An exposed phenylalanine in a loop, with a glycine beside it, is the most distinctive feature of this site. What should a binder place against it, and against the tyrosine, histidine and charged residues nearby? The target is a bacterial TfoX N-terminal domain-containing protein, and the binder is a 76-residue minibinder. Everything said here about structure or binding is computed from models of the two proteins together; none of it has been measured.

Target sequence: MKPNLKNKYLEKIQGIVFDARPRLSSSSHQLEFKNCFGAVAGYLDNQIFITCGKFGLALRLPPKSLDKLFEQRGVKTLKYFKNGHIKKEYAVIPKYLLEDKIGFKKLIDKSILFAKK

Starting binder sequence: NEEEEKEKKEKEYYYKQLLKLYEKLKKMAEEKKDEEVMEFVEDLKAFLELMKNGKKVSRDRMLFTFETVLDRLEQQ

Predicted complex (target, then binder):
Amino acid sequence: MKPNLKNKYLEKIQGIVFDARPRLSSSSHQLEFKNCFGAVAGYLDNQIFITCGKFGLALRLPPKSLDKLFEQRGVKTLKYFKNGHIKKEYAVIPKYLLEDKIGFKKLIDKSILFAKK
Amino acid sequence: NEEEEKEKKEKEYYYKQLLKLYEKLKKMAEEKKDEEVMEFVEDLKAFLELMKNGKKVSRDRMLFTFETVLDRLEQQ
Repeated sequence: MKPNLKNKYLEKIQGIVFDARPRLSSSSHQLEFKNCFGAVAGYLDNQIFITCGKFGLALRLPPKSLDKLFEQRGVKTLKYFKNGHIKKEYAVIPKYLLEDKIGFKKLIDKSILFAKK
Repeated sequence: NEEEEKEKKEKEYYYKQLLKLYEKLKKMAEEKKDEEVMEFVEDLKAFLELMKNGKKVSRDRMLFTFETVLDRLEQQ
């Protein structure tokens, strides 16, 4: 195993989450980041809301949010393996949308809310 | 009640299937001495232990895991 690669995904996903929601870790929900089949995933009360790996950064989102998001350039379906199954509740977020701080905060809020269901 | 019994049977079905795939992947990883696949096997083992510990695991997490394990096997 190459622990530096997983540490890099962990640092990236934590940075993204804390930049968007710095007080999430002090909420009433249990926030955890764990290894997830070669990636790192973020969980709220045992529900995945975000994952980071070779594919980039993906959010778990409700269907209406996904439909709208897939209309934007560069948004892709999530596959953990190149020719593998599509993870239906997820979208891979391109860099320009990650850098849109106001827009990304709204997206991650929807992801967090969806995970609380 | 009937809904709880259906959920238990579905969970038991996924557990049995995932356990079979776990044993297959573990054997392959040990025979090839493939550390990357063995790490995948350890993550699958942790998920199987989560399923055993009595907490409900959503159908979406079971399906996510099952599809990911099948994809890993296709890479072998």

The phenylalanine is the target's F37. Around it lie the loop residues Y80, F81, H85 and K87, the strand residues R60 and Y90, and K6 on a helix. The binder covers them with helices 2 and 3. From helix 2, F40 packs on F37 and F81, while E39 pairs with K6. From helix 3, F64, T68 and D71 reach the loops around Y80 and H85, and D60 sits by R60. The starting design is the first parent.

Trial 1: F64R

Problem: Binder residue F64 sits on helix 3, facing the middle of the site. What does the mutation F64R do?

Solution: Computed binding goes down by a large margin, and the parent stays. F64 packs on the target's Y80, K87 and Y90, and its backbone hydrogen-bonds to K87. With R64 the model finds no placement it can trust, so there are no new contacts to read. A likely reason is that arginine brings positive charge next to K87 and gives up the aromatic ring.

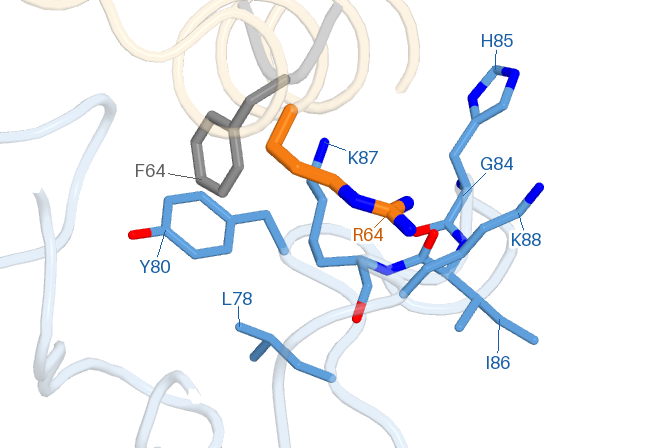
F64R, with the old side chain in gray, the new one in orange and target residues including Y80 and K87 in blue. In every panel, a dashed line is a polar contact in that particular model; a bond that most other predictions lack is treated as absent in the text.

Trial 2: L44F/F64L

Problem: L44, on helix 2, lies at the edge of the contact with F37. What if it becomes phenylalanine while F64 becomes leucine?

Solution: Computed binding goes down, again by a lot, and the parent is kept. L44 makes only slight contact with F37, whereas F64 has the packing described above. Neither new side chain gets a reliable modeled position. Leucine is greasy but has no ring, which may matter beside Y80 and Y90, yet the pair cannot say which mutation does the harm.

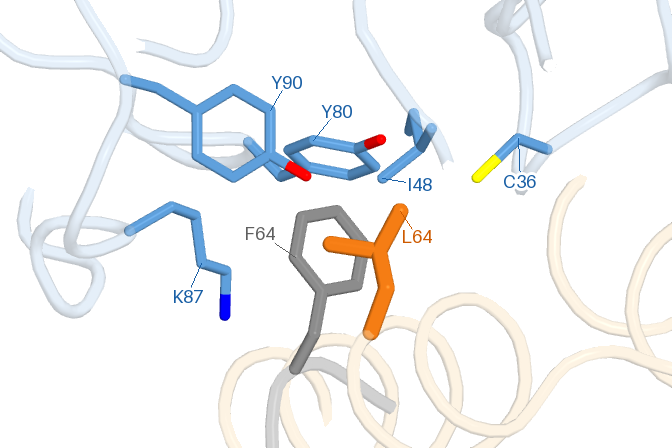
F64L, shown with the target's C36, I48, Y80, K87 and Y90.

Trial 3: D60S

Problem: D60 is on helix 3, near both a positive and a negative residue of the target. What happens with the mutation D60S?

Solution: Computed binding goes up, and the D60S design becomes the parent. D60 forms a salt bridge with R60 but also sits close to E89, a like charge. S60 hydrogen-bonds to both. Losing the repulsion from E89 probably outweighs losing the salt bridge.

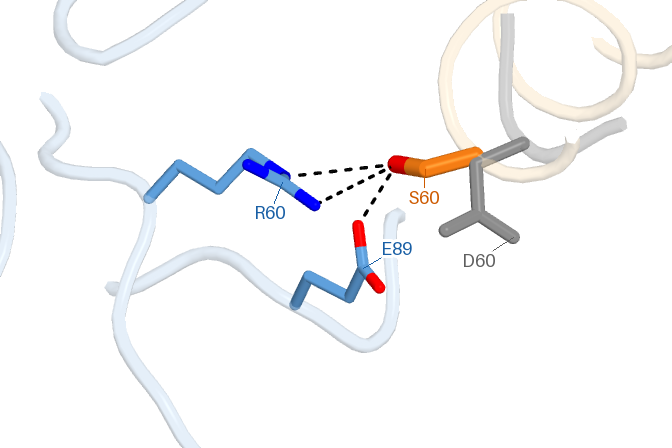
D60S, between the target's R60 and E89.

Trial 4: L50M/D71W

Problem: L50 on helix 2 barely reaches the target, while D71 on helix 3 sits over the loop around H85. What do L50M and D71W do together?

Solution: Computed binding goes down sharply, so the D60S parent remains. D71 packs on F81, G84 and H85 and hydrogen-bonds to H85, through both its side chain and its backbone. W71 keeps that packing and adds N83, but its hydrogen bond moves to the backbone of N83. Elsewhere, S60 loses its bond to E89. Swapping a small acid for a large ring may cost more polar contact than it returns, though the two mutations are not separated.

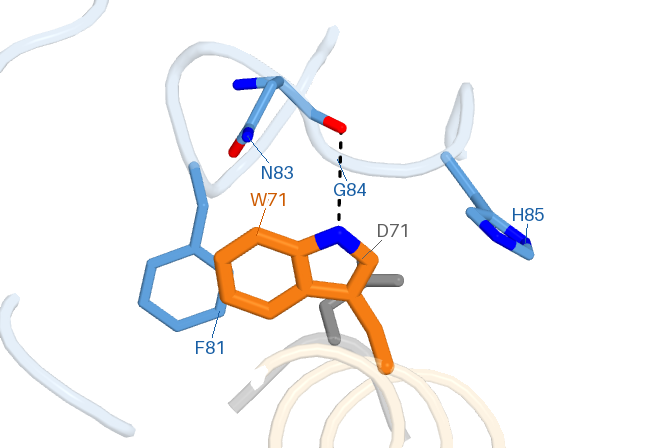
D71W, over the target's F81, N83, G84 and H85.

Trial 5: T68E

Problem: T68, on helix 3, lies between F37 and K87. Does an acid there, T68E, help?

Solution: Computed binding goes down a great deal, and the parent is unchanged. T68 packs on F37 and hydrogen-bonds to K87. E68 gains a salt bridge with K87 and packs on Y80, but leaves F37. The whole binder also shifts: F40 loses F81, D43 loses its hydrogen bond to the backbone of F37, and S60 loses E89. The longer, charged side chain probably fits poorly here, and its new salt bridge does not make up for the losses.

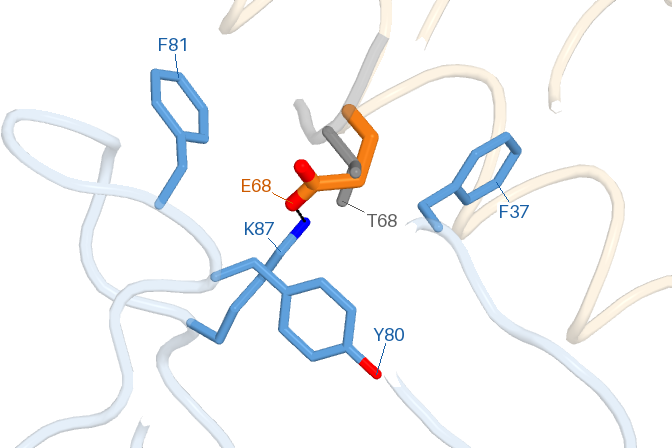
T68E, near the target's F37, Y80, F81 and K87.

Trial 6: E67F

Problem: E67 is on helix 3, beside H85 and K87. What if it becomes phenylalanine?

Solution: Computed binding holds about level, so the parent is not replaced. E67 packs on H85 and forms a salt bridge with K87; F67 keeps the first contact and loses the second. Perhaps the ring's larger surface against H85 offsets the missing charge pair.

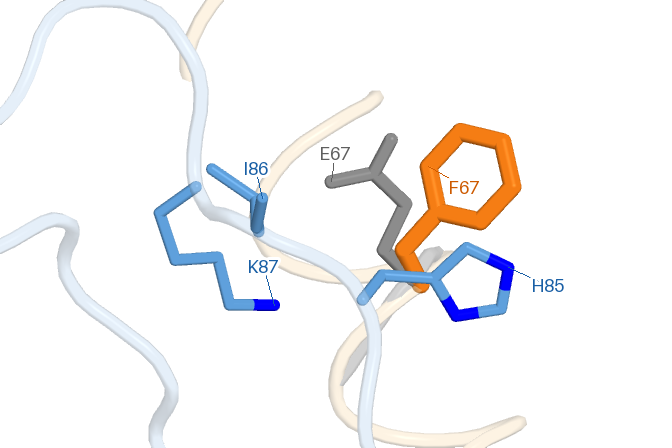
E67F, beside the target's H85, I86 and K87.

Trial 7: F40Y/T65S

Problem: F40 on helix 2 and T65 on helix 3 both touch F37. What do F40Y and T65S do together?

Solution: Computed binding goes up, and this design, which also carries D60S, is the new parent. Y40 keeps the packing on F37 and F81 and adds a hydrogen bond to the backbone of F37. S65 still packs on F37. Nearby, T68 now packs on Y80 and V69 on F37, while F64 loses its backbone bond to K87. Tyrosine's added polar group is a plausible source of the gain, but the share owed to T65S is unknown.

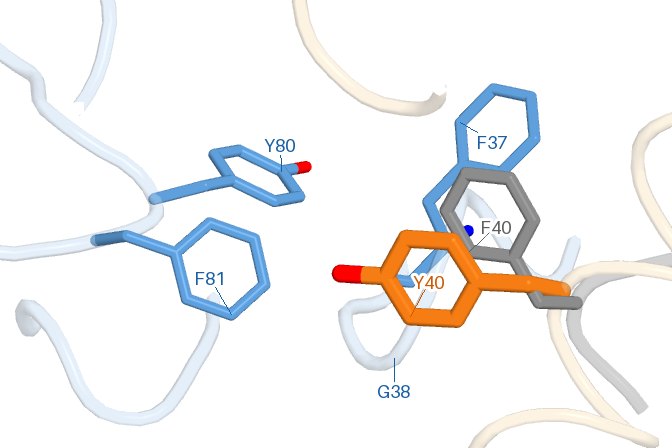
F40Y, against the target's F37, G38, Y80 and F81.

Trial 8: R72Y

Problem: R72, near the end of helix 3, packs on F81. Would a ring, R72Y, serve better there?

Solution: Computed binding goes down by a wide margin, and the parent holds. Y72 still packs on F81, so the direct contact does not explain the drop. Other contacts change: Y40 loses its hydrogen bond to the backbone of F37, and S60 loses E89. D43 gains a salt bridge with K6. The lost hydrogen bonds may account for part of the result.

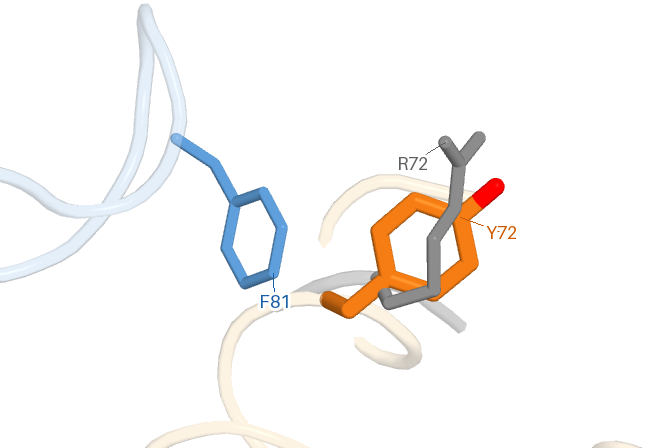
R72Y, against the target's F81.

Trial 9: E39Q/S60A

Problem: E39 on helix 2 lies near K6, and S60 on helix 3 near E89. What if both lose polar character, through E39Q and S60A?

Solution: Computed binding goes down, and the parent stays in place. In this parent E39 only grazes K2, K6 and G38, and Q39 only grazes N35. S60 hydrogen-bonds to E89, while A60, with no polar group on its side chain, cannot. That loss is a reasonable suspect, as is the missing negative charge near the lysines; the pair does not tell them apart.

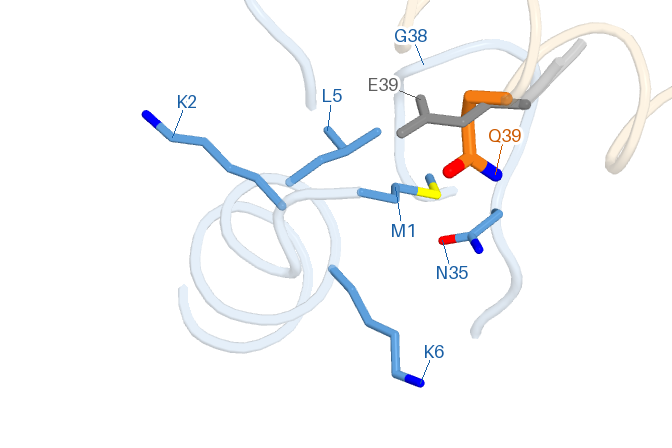
E39Q, near the target's M1, K2, L5, K6, N35 and G38.

Trial 10: E67M/R72Q

Problem: E67 and R72 are both charged and both on helix 3. What happens when they become methionine and glutamine?

Solution: Computed binding goes down steeply, leaving the parent as it was. E67 packs on H85 and pairs with K87, and R72 packs on F81. The variant has no dependable modeled placement, so its contacts cannot explain the fall. Both mutations remove a charge, and either could be responsible.

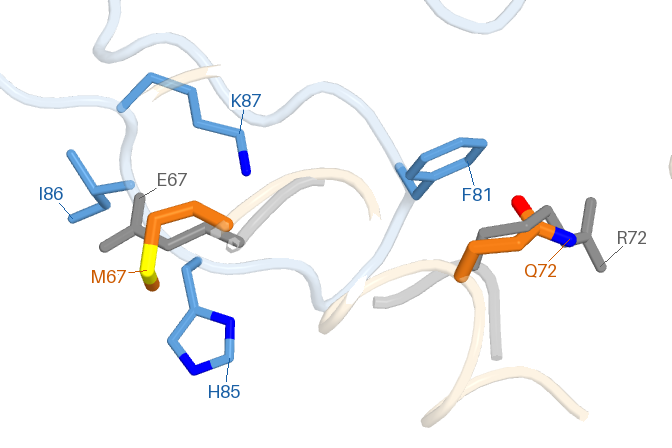
E67M/R72Q, with the target's F81, H85, I86 and K87.

Trial 11: F64L/E67N

Problem: What if leucine replaces F64 while E67 becomes asparagine?

Solution: Computed binding goes down heavily, and the parent survives. F64 now packs on C36 as well as Y80, K87 and Y90, and E67 pairs with K87. Again the model settles on no clear arrangement. The loss of the ring at 64 is a fair suspicion, since F64L also sits in the failed pair with L44F, but it has not been tried alone.

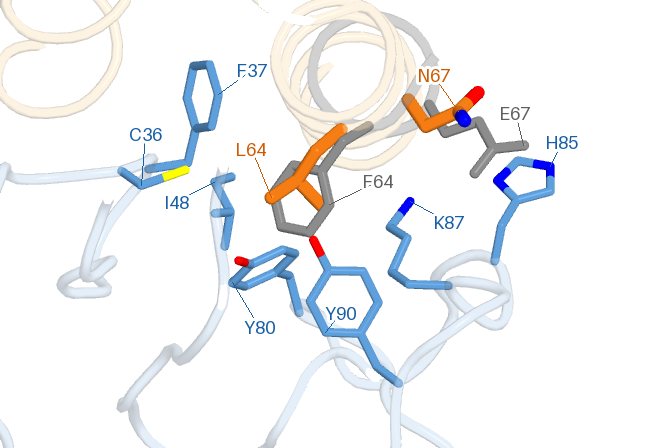
F64L/E67N, among target residues including Y80, H85, K87 and Y90.

Trial 12: S60T

Problem: S60 and threonine differ by little more than a methyl group. What does S60T do?

Solution: Computed binding goes down by a large amount, so S60 stays. S60 hydrogen-bonds to E89; T60 only brushes R60 and E89. Threonine can also hydrogen-bond, so its extra bulk is the likelier problem.

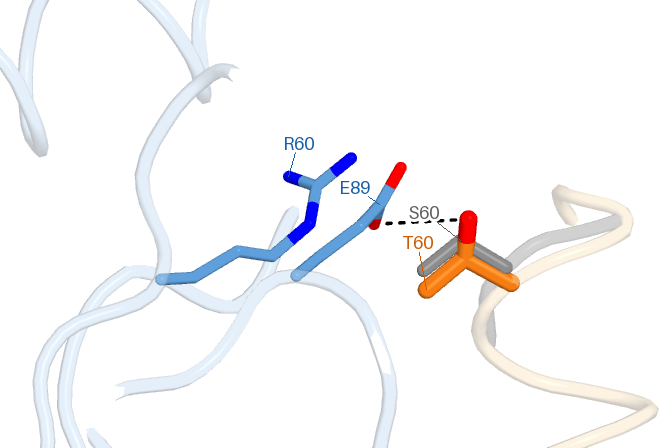
S60T, beside the target's R60 and E89.

Trial 13: F64Y

Problem: F64 has a ring but no polar group. What if it becomes tyrosine?

Solution: Computed binding goes up, and the F64Y design is the new parent. Y64 keeps the packing on C36, Y80, K87 and Y90, reaches I48, and hydrogen-bonds to Y80. There are costs: Y40 no longer packs on F81, and E67 loses its salt bridge with K87. Keeping the ring while adding a polar group probably suits this mixed patch.

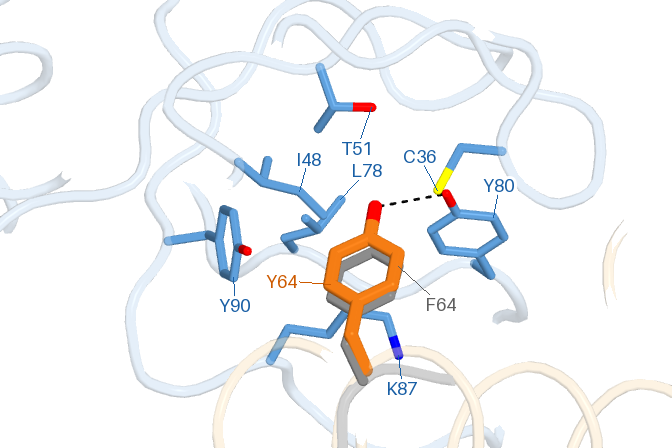
F64Y, among the target's C36, I48, T51, L78, Y80, K87 and Y90.

Trial 14: R72I

Problem: F81 is greasy. Would isoleucine at 72 suit it better than arginine?

Solution: Computed binding goes down by a lot, and the parent is retained. I72 packs on F81 and also on F37, and L44 gains F37 too, yet Y40 loses its hydrogen bond to the backbone of F37. Extra greasy contact seems not to repay that loss.

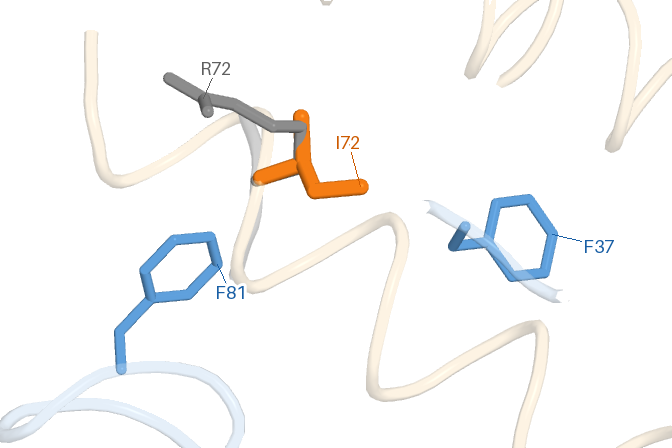
R72I, against the target's F37 and F81.

Trial 15: K33G/R72I

Problem: K33 is in a loop and has no steady contact with the target. What if K33G accompanies R72I?

Solution: Computed binding goes down strongly, and the parent does not change. G33 also makes no steady contact. I72 repeats its packing on F37 and F81, and Y40 again loses the backbone of F37. R72I alone already gives a large drop, so K33G at least does not rescue it; its own effect stays unknown.

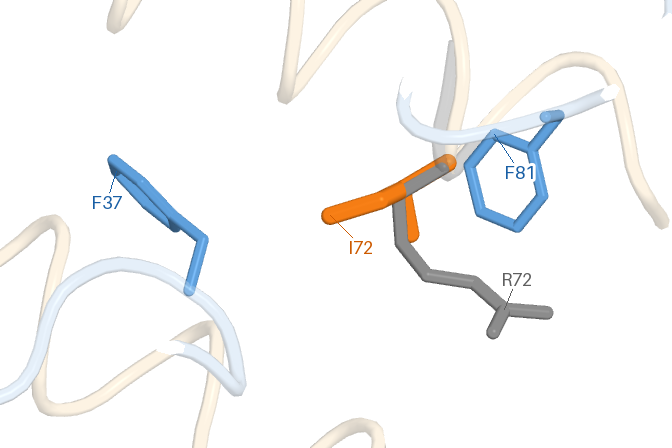
R72I from the pair with K33G, against the target's F37 and F81.

Trial 16: K56P/R72I

Problem: K56 is in the loop before helix 3, also without steady contact. What if K56P accompanies R72I?

Solution: Computed binding goes down, once more by a large margin, and the parent stands. P56 only grazes N46. L70 gains packing on H85 and R61 on I48, but Y40 still loses its bond to F37. K56P does not rescue R72I either, and its separate effect cannot be read.

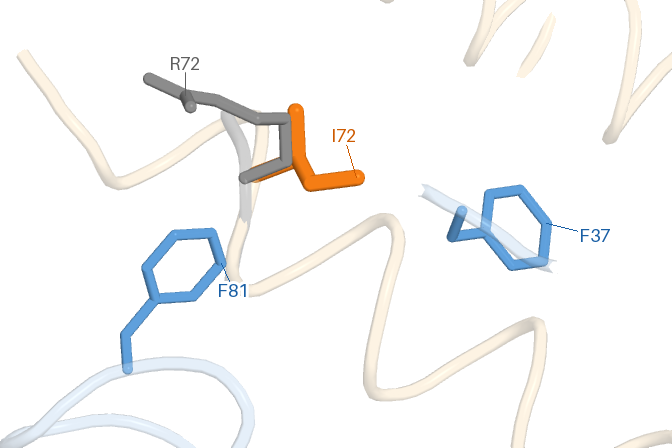
R72I from the pair with K56P, against the target's F37 and F81.

The best design overall is the parent set by F64Y. It carries D60S/F40Y/T65S/F64Y, and its computed binding is far above the starting design's.

Final binder sequence: NEEEEKEKKEKEYYYKQLLKLYEKLKKMAEEKKDEEVMEYVEDLKAFLELMKNGKKVSRSRMLYSFETVLDRLEQQ

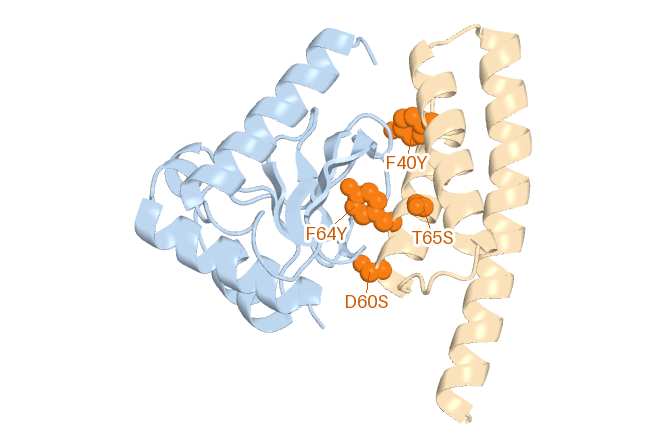
The whole final complex, target in pale blue and binder in pale orange, with the side chains that differ from the start as orange spheres.

What does this target want from a binder? The predictions favor an aromatic side chain with a polar group at position 64, against Y80, K87 and Y90: tyrosine beats phenylalanine, arginine fails, and leucine fails in both pairs that include it. Position 60, between R60 and E89, favors a small polar residue. Serine beats aspartate and threonine there, and alanine does worse in a pair. At position 40, tyrosine looks suited to F37, with the doubt that T65S came with it.

Position 72 favors arginine over tyrosine or isoleucine, although packing on F81 alone does not show why. Threonine is favored over glutamate at 68, beside F37 and K87. Position 67 is more tolerant, since phenylalanine matches glutamate beside H85. Aspartate at 71 hydrogen-bonds to H85 and is worth keeping, though tryptophan was tried there only in a pair. What the predictions advise against is bulk at 60, loss of the ring at 64, and trading the hydrogen bond to F37's backbone for more greasy contact.